# Designing a minibinder against a PadR domain

The target is the transcription regulator PadR N-terminal domain-containing protein from Chloroflexota.

Target sequence: MPRHKRGWSIEGGHRREKRRTPLTVALVEPALLFLINKKERHGYALITALKELGITSIHPSVVYRTLRHMEALGWIDSEWDTENVQGPPRKVFKLSEQGKAAHQTWQEELAKAQKSIHILLEPASEK

Starting binder sequence: HSELEKLEEELEKLEEELEEFEEELEELEEKWSKVYKDKKKNDNSEAEKKLENLTKEMKEIFKEMDKVLDEMDKVEEEYDKVEEEMENQ

Backbone model:
Amino acid sequence: MPRHKRGWSIEGGHRREKRRTPLTVALVEPALLFLINKKERHGYALITALKELGITSIHPSVVYRTLRHMEALGWIDSEWDTENVQGPPRKVFKLSEQGKAAHQTWQEELAKAQKSIHILLEPASEK
Amino acid sequence: HSELEKLEEELEKLEEELEEFEEELEELEEKWSKVYKDKKKNDNSEAEKKLENLTKEMKEIFKEMDKVLDEMDKVEEEYDKVEEEMENQ
Repeated sequence: MPRHKRGWSIEGGHRREKRRTPLTVALVEPALLFLINKKERHGYALITALKELGITSIHPSVVYRTLRHMEALGWIDSEWDTENVQGPPRKVFKLSEQGKAAHQTWQEELAKAQKSIHILLEPASEK
Repeated sequence: HSELEKLEEELEKLEEELEEFEEELEELEEKWSKVYKDKKKNDNSEAEKKLENLTKEMKEIFKEMDKVLDEMDKVEEEYDKVEEEMENQ
């Protein structure tokens, strides 16, 4: 298996992101809760998984800062996976009970947003 | 706006620092993997100490990255304040 970079490189030299909340940036927090809820993940695995979800063109600093904010809120815990594991030691993130509740709340909000987005995307006619 | 432009430049510098730390971590991970491979073939206490030292170095780099991220949060807060002031004119 090839060694992964940390899943971030500056593509196209576009470092200037608006700090408003574009839709993609707004999805980072719920996506991270979703991914960590499925299984414990290293930081680089989370960045890769976000891209697979279609959340791209996000600077890794946004991901790292989001993780730090979630940890400060008590939603996730981090610990070093330093035991006899396969591969270098890495910081692993786990969902706390508060994090599971936050994930569920986000699932409900996303369901509401999905309804709105569906309506916005409907053609003016039934064709 | 000159003030927003200065803050964007500051964020770019901090992002470059973060990238440099990421590169350093990649190098440490490669060294760790090589030492681990050698230990697996020929277990010895020297290899075990090297792995512990490399792990310690990785943890120190993460501490430095946290400092850079703290500074980025501060610059972004300032950016938001300036942007809000411009909207209230």

All structures and binding outcomes here are computed predictions, not measurements.

## The binder's first helix

The first variant changes L to F at position 18 and is predicted to bind better. The leucine rests against only S61 of the target, whereas the phenylalanine also reaches P60 and Y64. The pose adjusts, and binder M65 loses target Y64. A broad ring probably covers this patch of proline and tyrosine more fully. This variant becomes the template, the design on which further replacements are made.

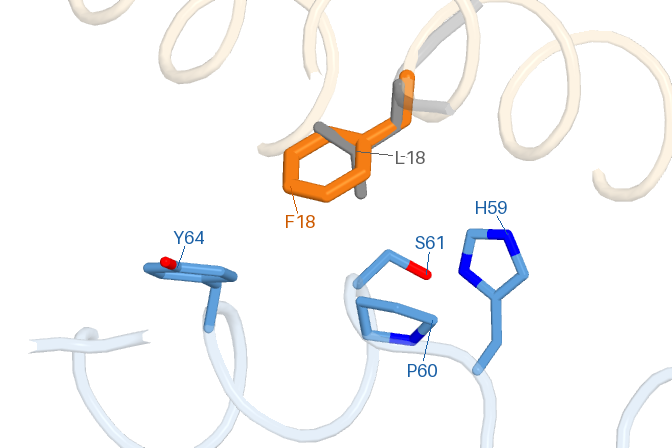
L to F at position 18 near target H59, P60, S61 and Y64, with the old side chain gray, the new one orange and target residues blue. Dashes in these pictures mark polar contacts in a single prediction; the text counts only contacts that most of the models share.

With E to S at position 16, also in helix 1, predicted affinity is about the same. The pose moves, but neither side chain holds a lasting contact with the target. The template is unchanged.

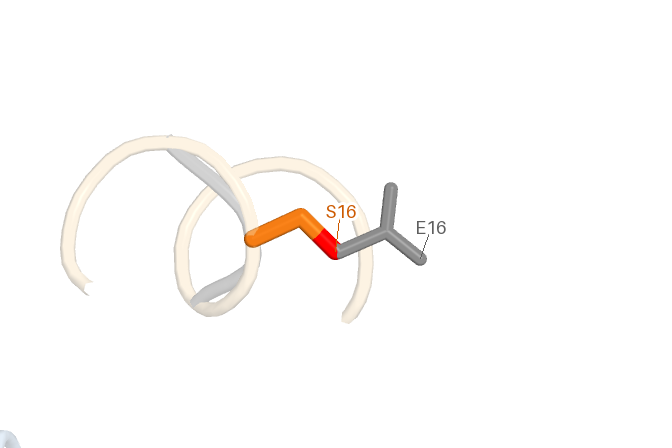
E to S at position 16, with no target residue near enough to draw.

## Around the target's arginines

Next come L to Y at position 11 and M to L at position 72, in helix 2, and the variant ranks better. L11 has no stable partner, but tyrosine lies against target R15 and hydrogen bonds to target R65 in a shifted pose. At position 72, leucine keeps the methionine's contact with R65 and gives up target S61. The tyrosine's reach and hydroxyl are a plausible source of the gain, though it is not tested alone. Both replacements enter the template.

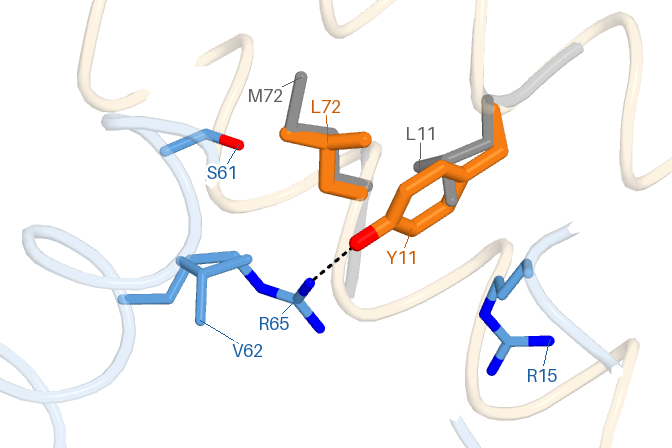
L to Y at position 11 and M to L at position 72, with target R15, S61, V62 and R65.

Combining E to R at position 29, L to K at position 69 and Y to H at position 79 gives a far poorer predicted binder. In the template, E29 forms a salt bridge with target R90, L69 sits against target S61, Y64, R65 and R68, and Y79 lies along target R15 and R16. The variant cannot be placed reliably, so its contacts are unknown. Positive charges facing arginines may be repelled, but no single replacement can be blamed, and none is kept.

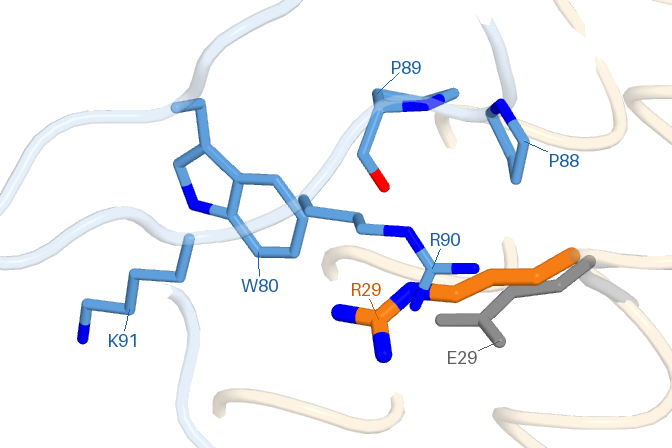
E to R at position 29, overlaid on the template's pose near target W80, P88, P89, R90 and K91.

Predicted affinity is lower with E to I at position 29 and E to R at position 76. Isoleucine still touches target P88 but cannot pair with R90. Binder E76 forms salt bridges with target R15 and R65, whereas the arginine brings a like charge close to R65. Repulsion and lost charge pairing may both contribute, despite a new bridge from binder E8 to R15. The template stays.

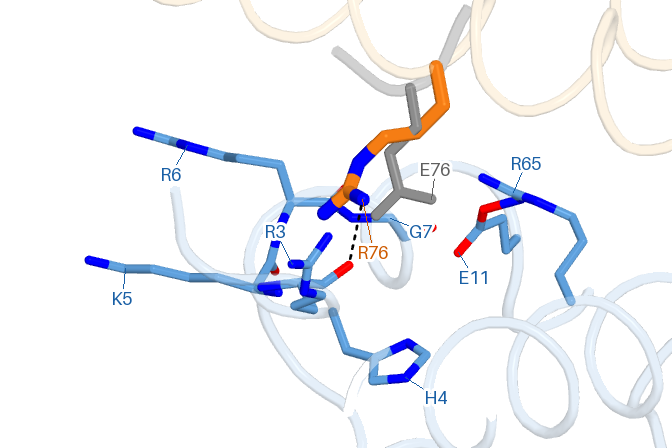
E to R at position 76, with target R65 and nearby R3, K5 and R6.

Another variant carries E to L at position 26, K to F at position 59 and D to N at position 66. It ranks about level with the template. L26 reaches target Y44, where the glutamate had no steady partner, and F59 takes over the lysine's contact with target W80. N66 trades a salt bridge with target R68 for a hydrogen bond and retains the backbone hydrogen bond. The added hydrophobic surface brings no net gain and is not carried forward.

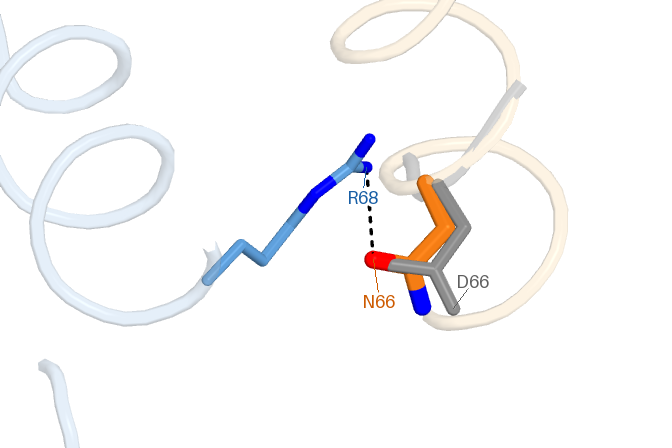
D to N at position 66, beside target R68.

## Near target H59

Changing E to P at position 19 yields a variant that is predicted to bind worse. The glutamate lies against target H59 and hydrogen bonds to it, while proline makes no lasting contact. Proline also lacks the backbone NH that a helix needs, so it may distort helix 1. Consistent with this, the neighboring F18 slips off target P60. The template retains E19.

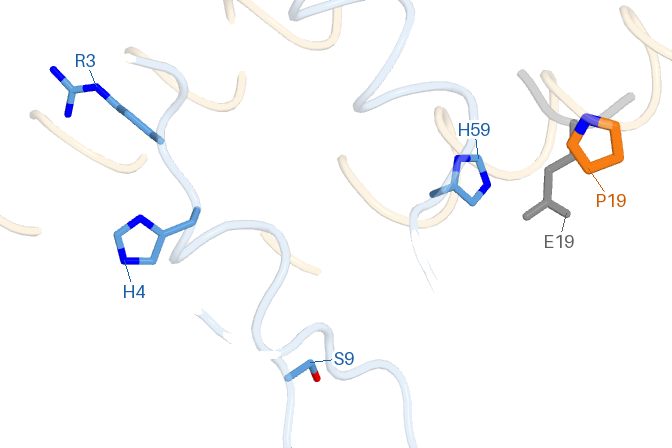
E to P at position 19, with target R3, H4, S9 and H59.

E to S at position 19, together with E to L at position 26, leaves predicted affinity essentially unchanged. Serine preserves the hydrogen bond to target H59, and L26 again meets target Y44. Position 19 therefore seems not to need a charge, and the proline's cost more likely reflects the lost hydrogen bond or a disturbed helix. Neither replacement is adopted.

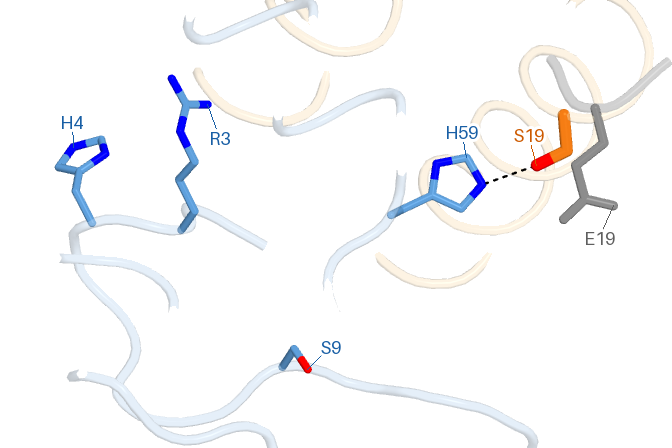
E to S at position 19, with target R3, H4, S9 and H59.

## The edges of the interface and a binder loop

The variant with W to I at position 32 and E to W at position 76 ranks worse. Binder W32 spans G87, P88 and P89 in a target loop, but isoleucine reaches only P89. Binder E29 and M58 also lose contacts with that loop as the pose shifts. W76 abandons the salt bridges to target R15 and R65 and settles against S9 and I10. Thinner coverage of the loop is a reasonable explanation, although bulk at position 76 could also matter. The template stands.

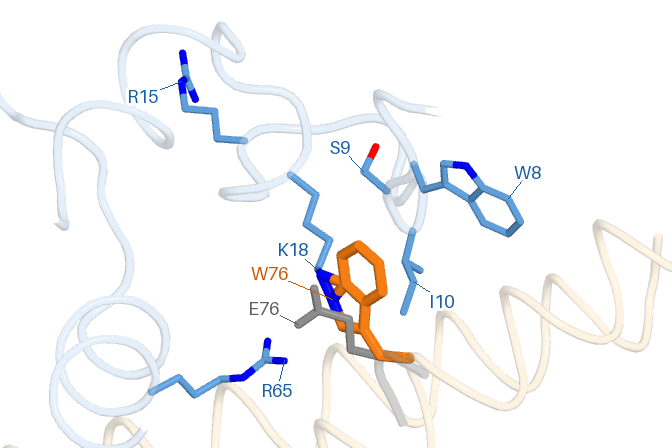
E to W at position 76, with target W8, S9, I10, R15, K18 and R65.

Little changes in the ranking with E to D at position 8, E to F at position 22 and D to W at position 73. D8 leaves target H14 for a salt bridge with R15. F22 extends the glutamate's contact with target P60 to Y44 and Y64. W73 gives up salt bridges to target R65 and R68 and rests on H69. Gains and losses may cancel here, and the variant is set aside.

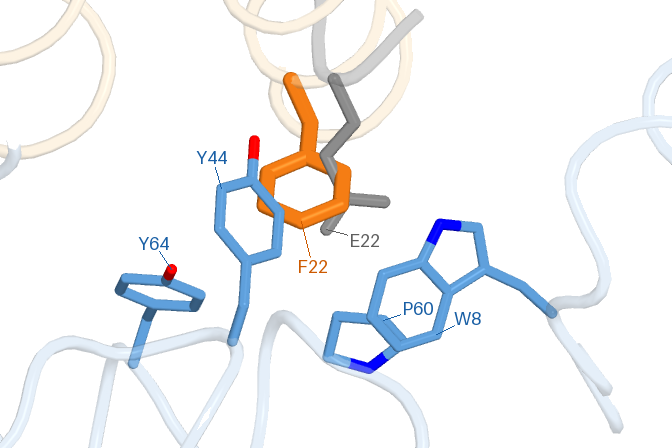
E to F at position 22, with target W8, Y44, P60 and Y64.

N to S at position 44, in the binder's loop, is predicted to bind about as well as the template. The pose moves, but neither residue engages the target consistently. The asparagine stays.

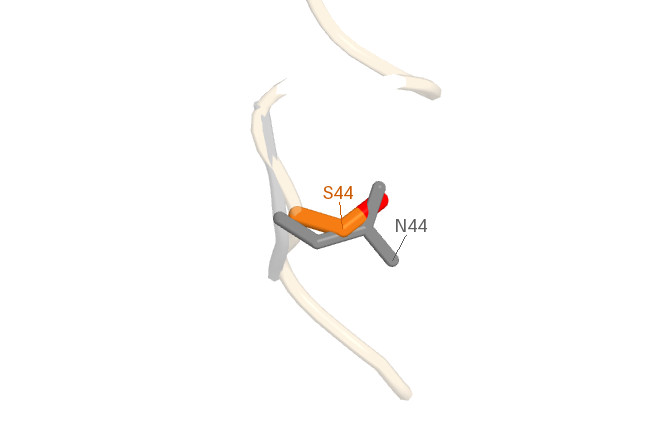
N to S at position 44, with no target residue in drawing range.

## Target S61 and R65

Three replacements, E to Q at position 15, M to I at position 58 and L to E at position 72, make a better predicted binder. Q15 keeps the glutamate's contact with target H59 and adds a hydrogen bond to S61. I58 touches target P89, as the methionine does. E72 lies along target R65 like the leucine, but also forms a salt bridge with it and hydrogen bonds to S61. Elsewhere, binder Y11 gains target H14 and binder Y36 gains target Q86, while binder F62 loses target K91. The new polar contacts may explain the improvement, but the credit cannot be divided. All three join the template.

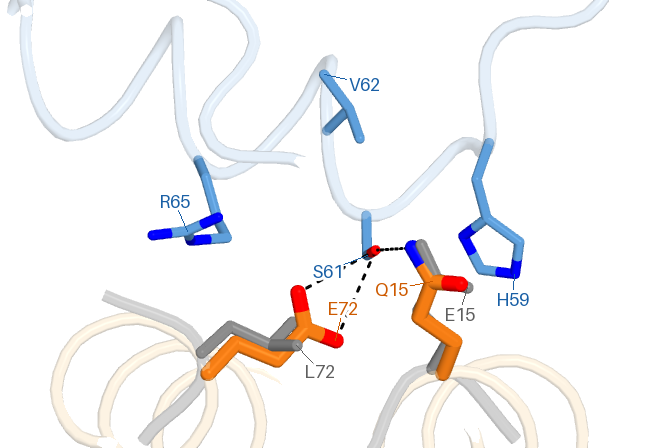
E to Q at position 15 and L to E at position 72, with target H59, S61, V62 and R65.

The next variant has D to N at position 66, E to L at position 72 and D to Q at position 80, and its predicted affinity is similar. N66 keeps only the backbone hydrogen bond to target R68. L72 still contacts target R65 but loses the salt bridge and the hydrogen bond to S61. Q80 grazes target W8, where the aspartate had no stable contact. This cautions against attributing the previous gain to E72 alone. The template is retained.

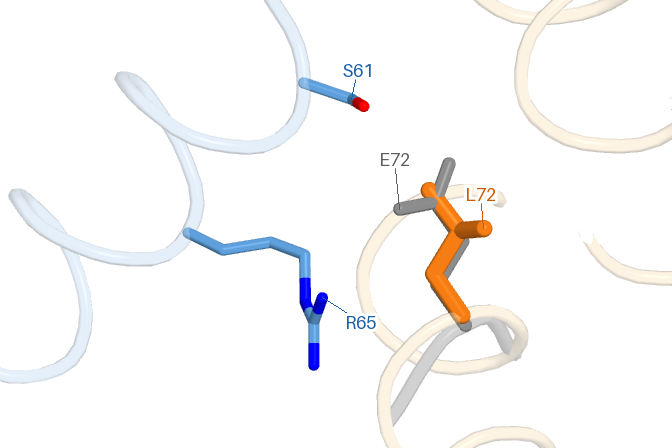
E to L at position 72, with target S61 and R65.

With E to D at position 5 and E to Q at position 76, the variant ranks much as the template does. Position 5 has no steady partner either way. Q76 loses the salt bridge to target R65 and turns to target I10, which binder Y11 and Y79 now touch too. These contacts may compensate, but the replacements are not kept.

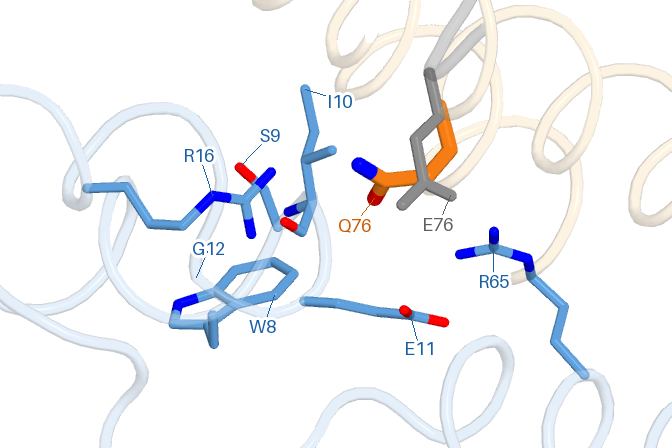
E to Q at position 76, with target W8, S9, I10, R16 and R65.

Q to L at position 15, F to L at position 18 and Y to V at position 79 together are predicted to bind far worse. L15 stays against target H59 but cannot hydrogen bond to S61. L18 keeps S61 while losing target P60 and Y64, and V79 no longer reaches target R15 as the tyrosine does. The first variant suggests that losing F18 accounts for part of the drop, though the other replacements may add to it. None enters the template.

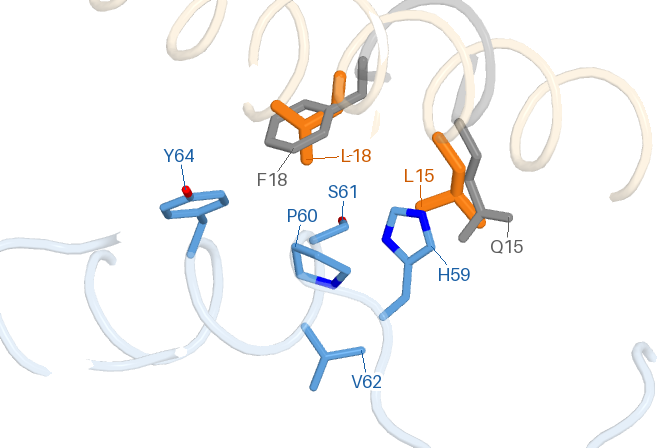
F to L at position 18 and Q to L at position 15, with target H59, P60, S61, V62 and Y64.

On its own, E to Q at position 76 makes no clear difference to predicted affinity. The glutamine only brushes target S9, I10 and R65, so the glutamate's salt bridge to R65 appears dispensable in this template. E76 nevertheless remains.

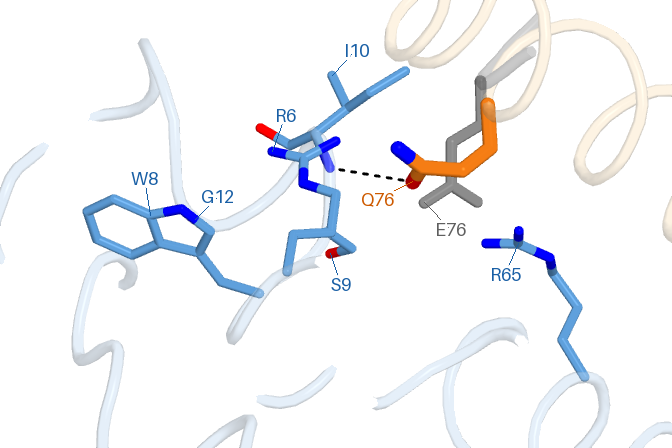
E to Q at position 76, with target R6, W8, S9, I10, G12 and R65.

## The target's loops and R68

A variant bearing E to Q at position 29, E to K at position 30 and E to D at position 76 is a comparable predicted binder. Q29 stays on target P88 and exchanges the salt bridge to R90 for a hydrogen bond to the P89 backbone. Position 30 has no lasting contact before or after. D76 preserves the bridge to target R65, touches G13 and hydrogen bonds to the H14 backbone. These conservative exchanges at the interface seem tolerated, and the template is unaltered.

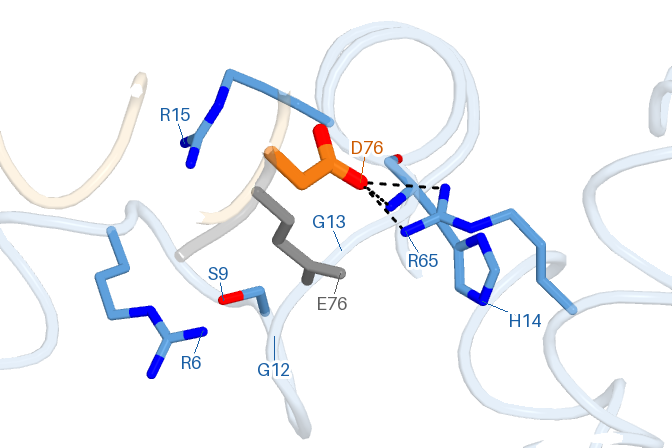
E to D at position 76, with target G13, H14, R15 and R65.

Predicted affinity is much lower after L to F at position 69, D to N at position 73 and E to Q at position 77. Leucine nestles among target S61, Y64, R65 and R68, whereas phenylalanine contacts only R68 and H69. N73 loses the salt bridges to R65 and R68, and position 77 stays out of steady contact. The pose shifts, separating binder Y11, Q15 and F18 from target R65, H59 and P60, respectively. Because an earlier variant loses the D73 bridges without a net penalty, an oversized ring at position 69 is the likelier cause, though it is not isolated. The variant is dropped.

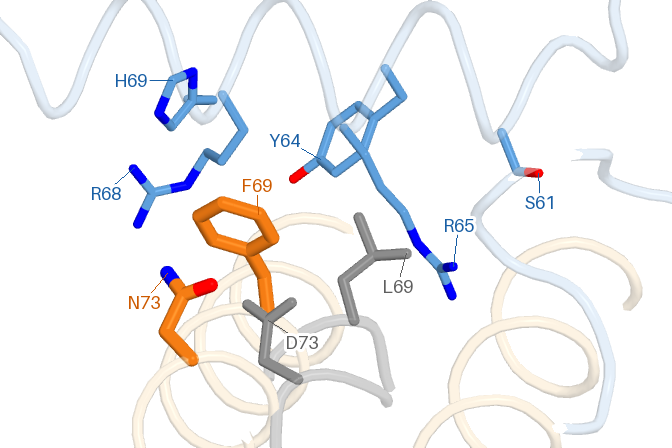
L to F at position 69 and D to N at position 73, with target S61, Y64, R65, R68 and H69.

E to D at position 12, K to Y at position 59 and E to Y at position 77 leave the ranking about where it is. D12 makes a glancing new contact with target I10, and Y77, like the glutamate, finds no stable partner. Y59 keeps the lysine's contact with target W80 and adds P89. A ring at this position again gives no net gain, so the template stays.

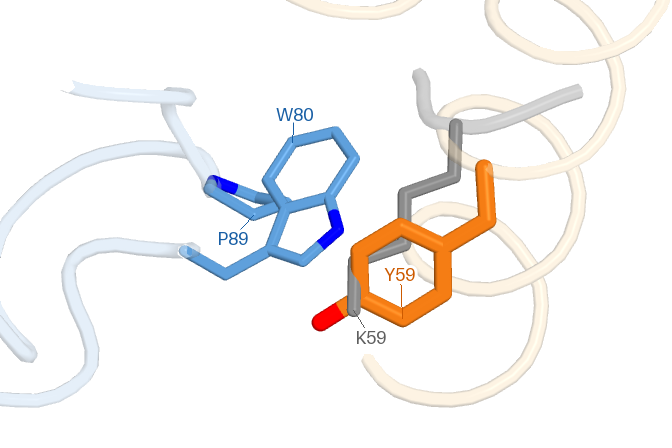
K to Y at position 59, with target W80 and P89.

## What the target wants

The best design carries L to Y at position 11, E to Q at position 15, L to F at position 18, M to I at position 58 and M to E at position 72. It ranks far better than the start, and its interface is predicted with confidence.

Final binder sequence: HSELEKLEEEYEKLQEEFEEFEEELEELEEKWSKVYKDKKKNDNSEAEKKLENLTKEIKEIFKEMDKVLDEEDKVEEEYDKVEEEMENQ

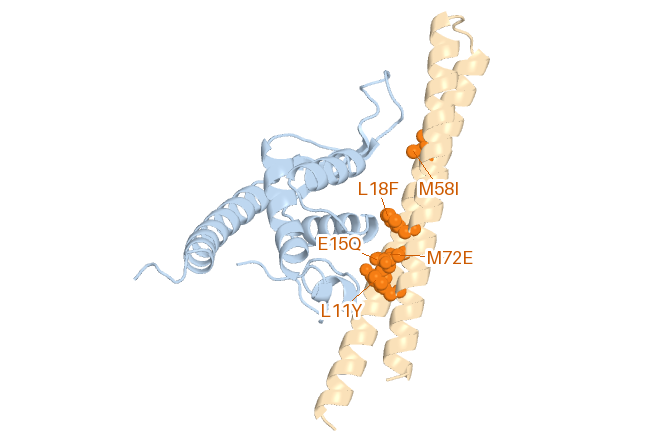
The final complex, with the target pale blue, the binder pale orange and side chains that differ from the start as orange spheres.

The predictions favor a binder that covers target P60, S61, Y64 and R65 with well-fitted side chains. Phenylalanine at binder position 18 has the most direct support. Leucine at 69, tyrosines at 11 and 79, and tryptophan at 32 over the target's G87 to P89 loop also appear valuable, although their evidence comes from combined replacements. Around target H59 and S61, hydrogen bonding residues suit binder positions 15 and 19.

Acidic residues at binder positions 29, 66, 70, 72, 73 and 76 complement target R65, R68 and R90, yet several of these salt bridges can be given up with little predicted cost. The predictions argue against positive charges facing those arginines, proline at position 19, a bulky ring at position 69, and smaller side chains in place of the aromatics at 18, 32 and 79. Extra hydrophobic contact with target Y44 or W80 shows no net benefit in the combinations tried.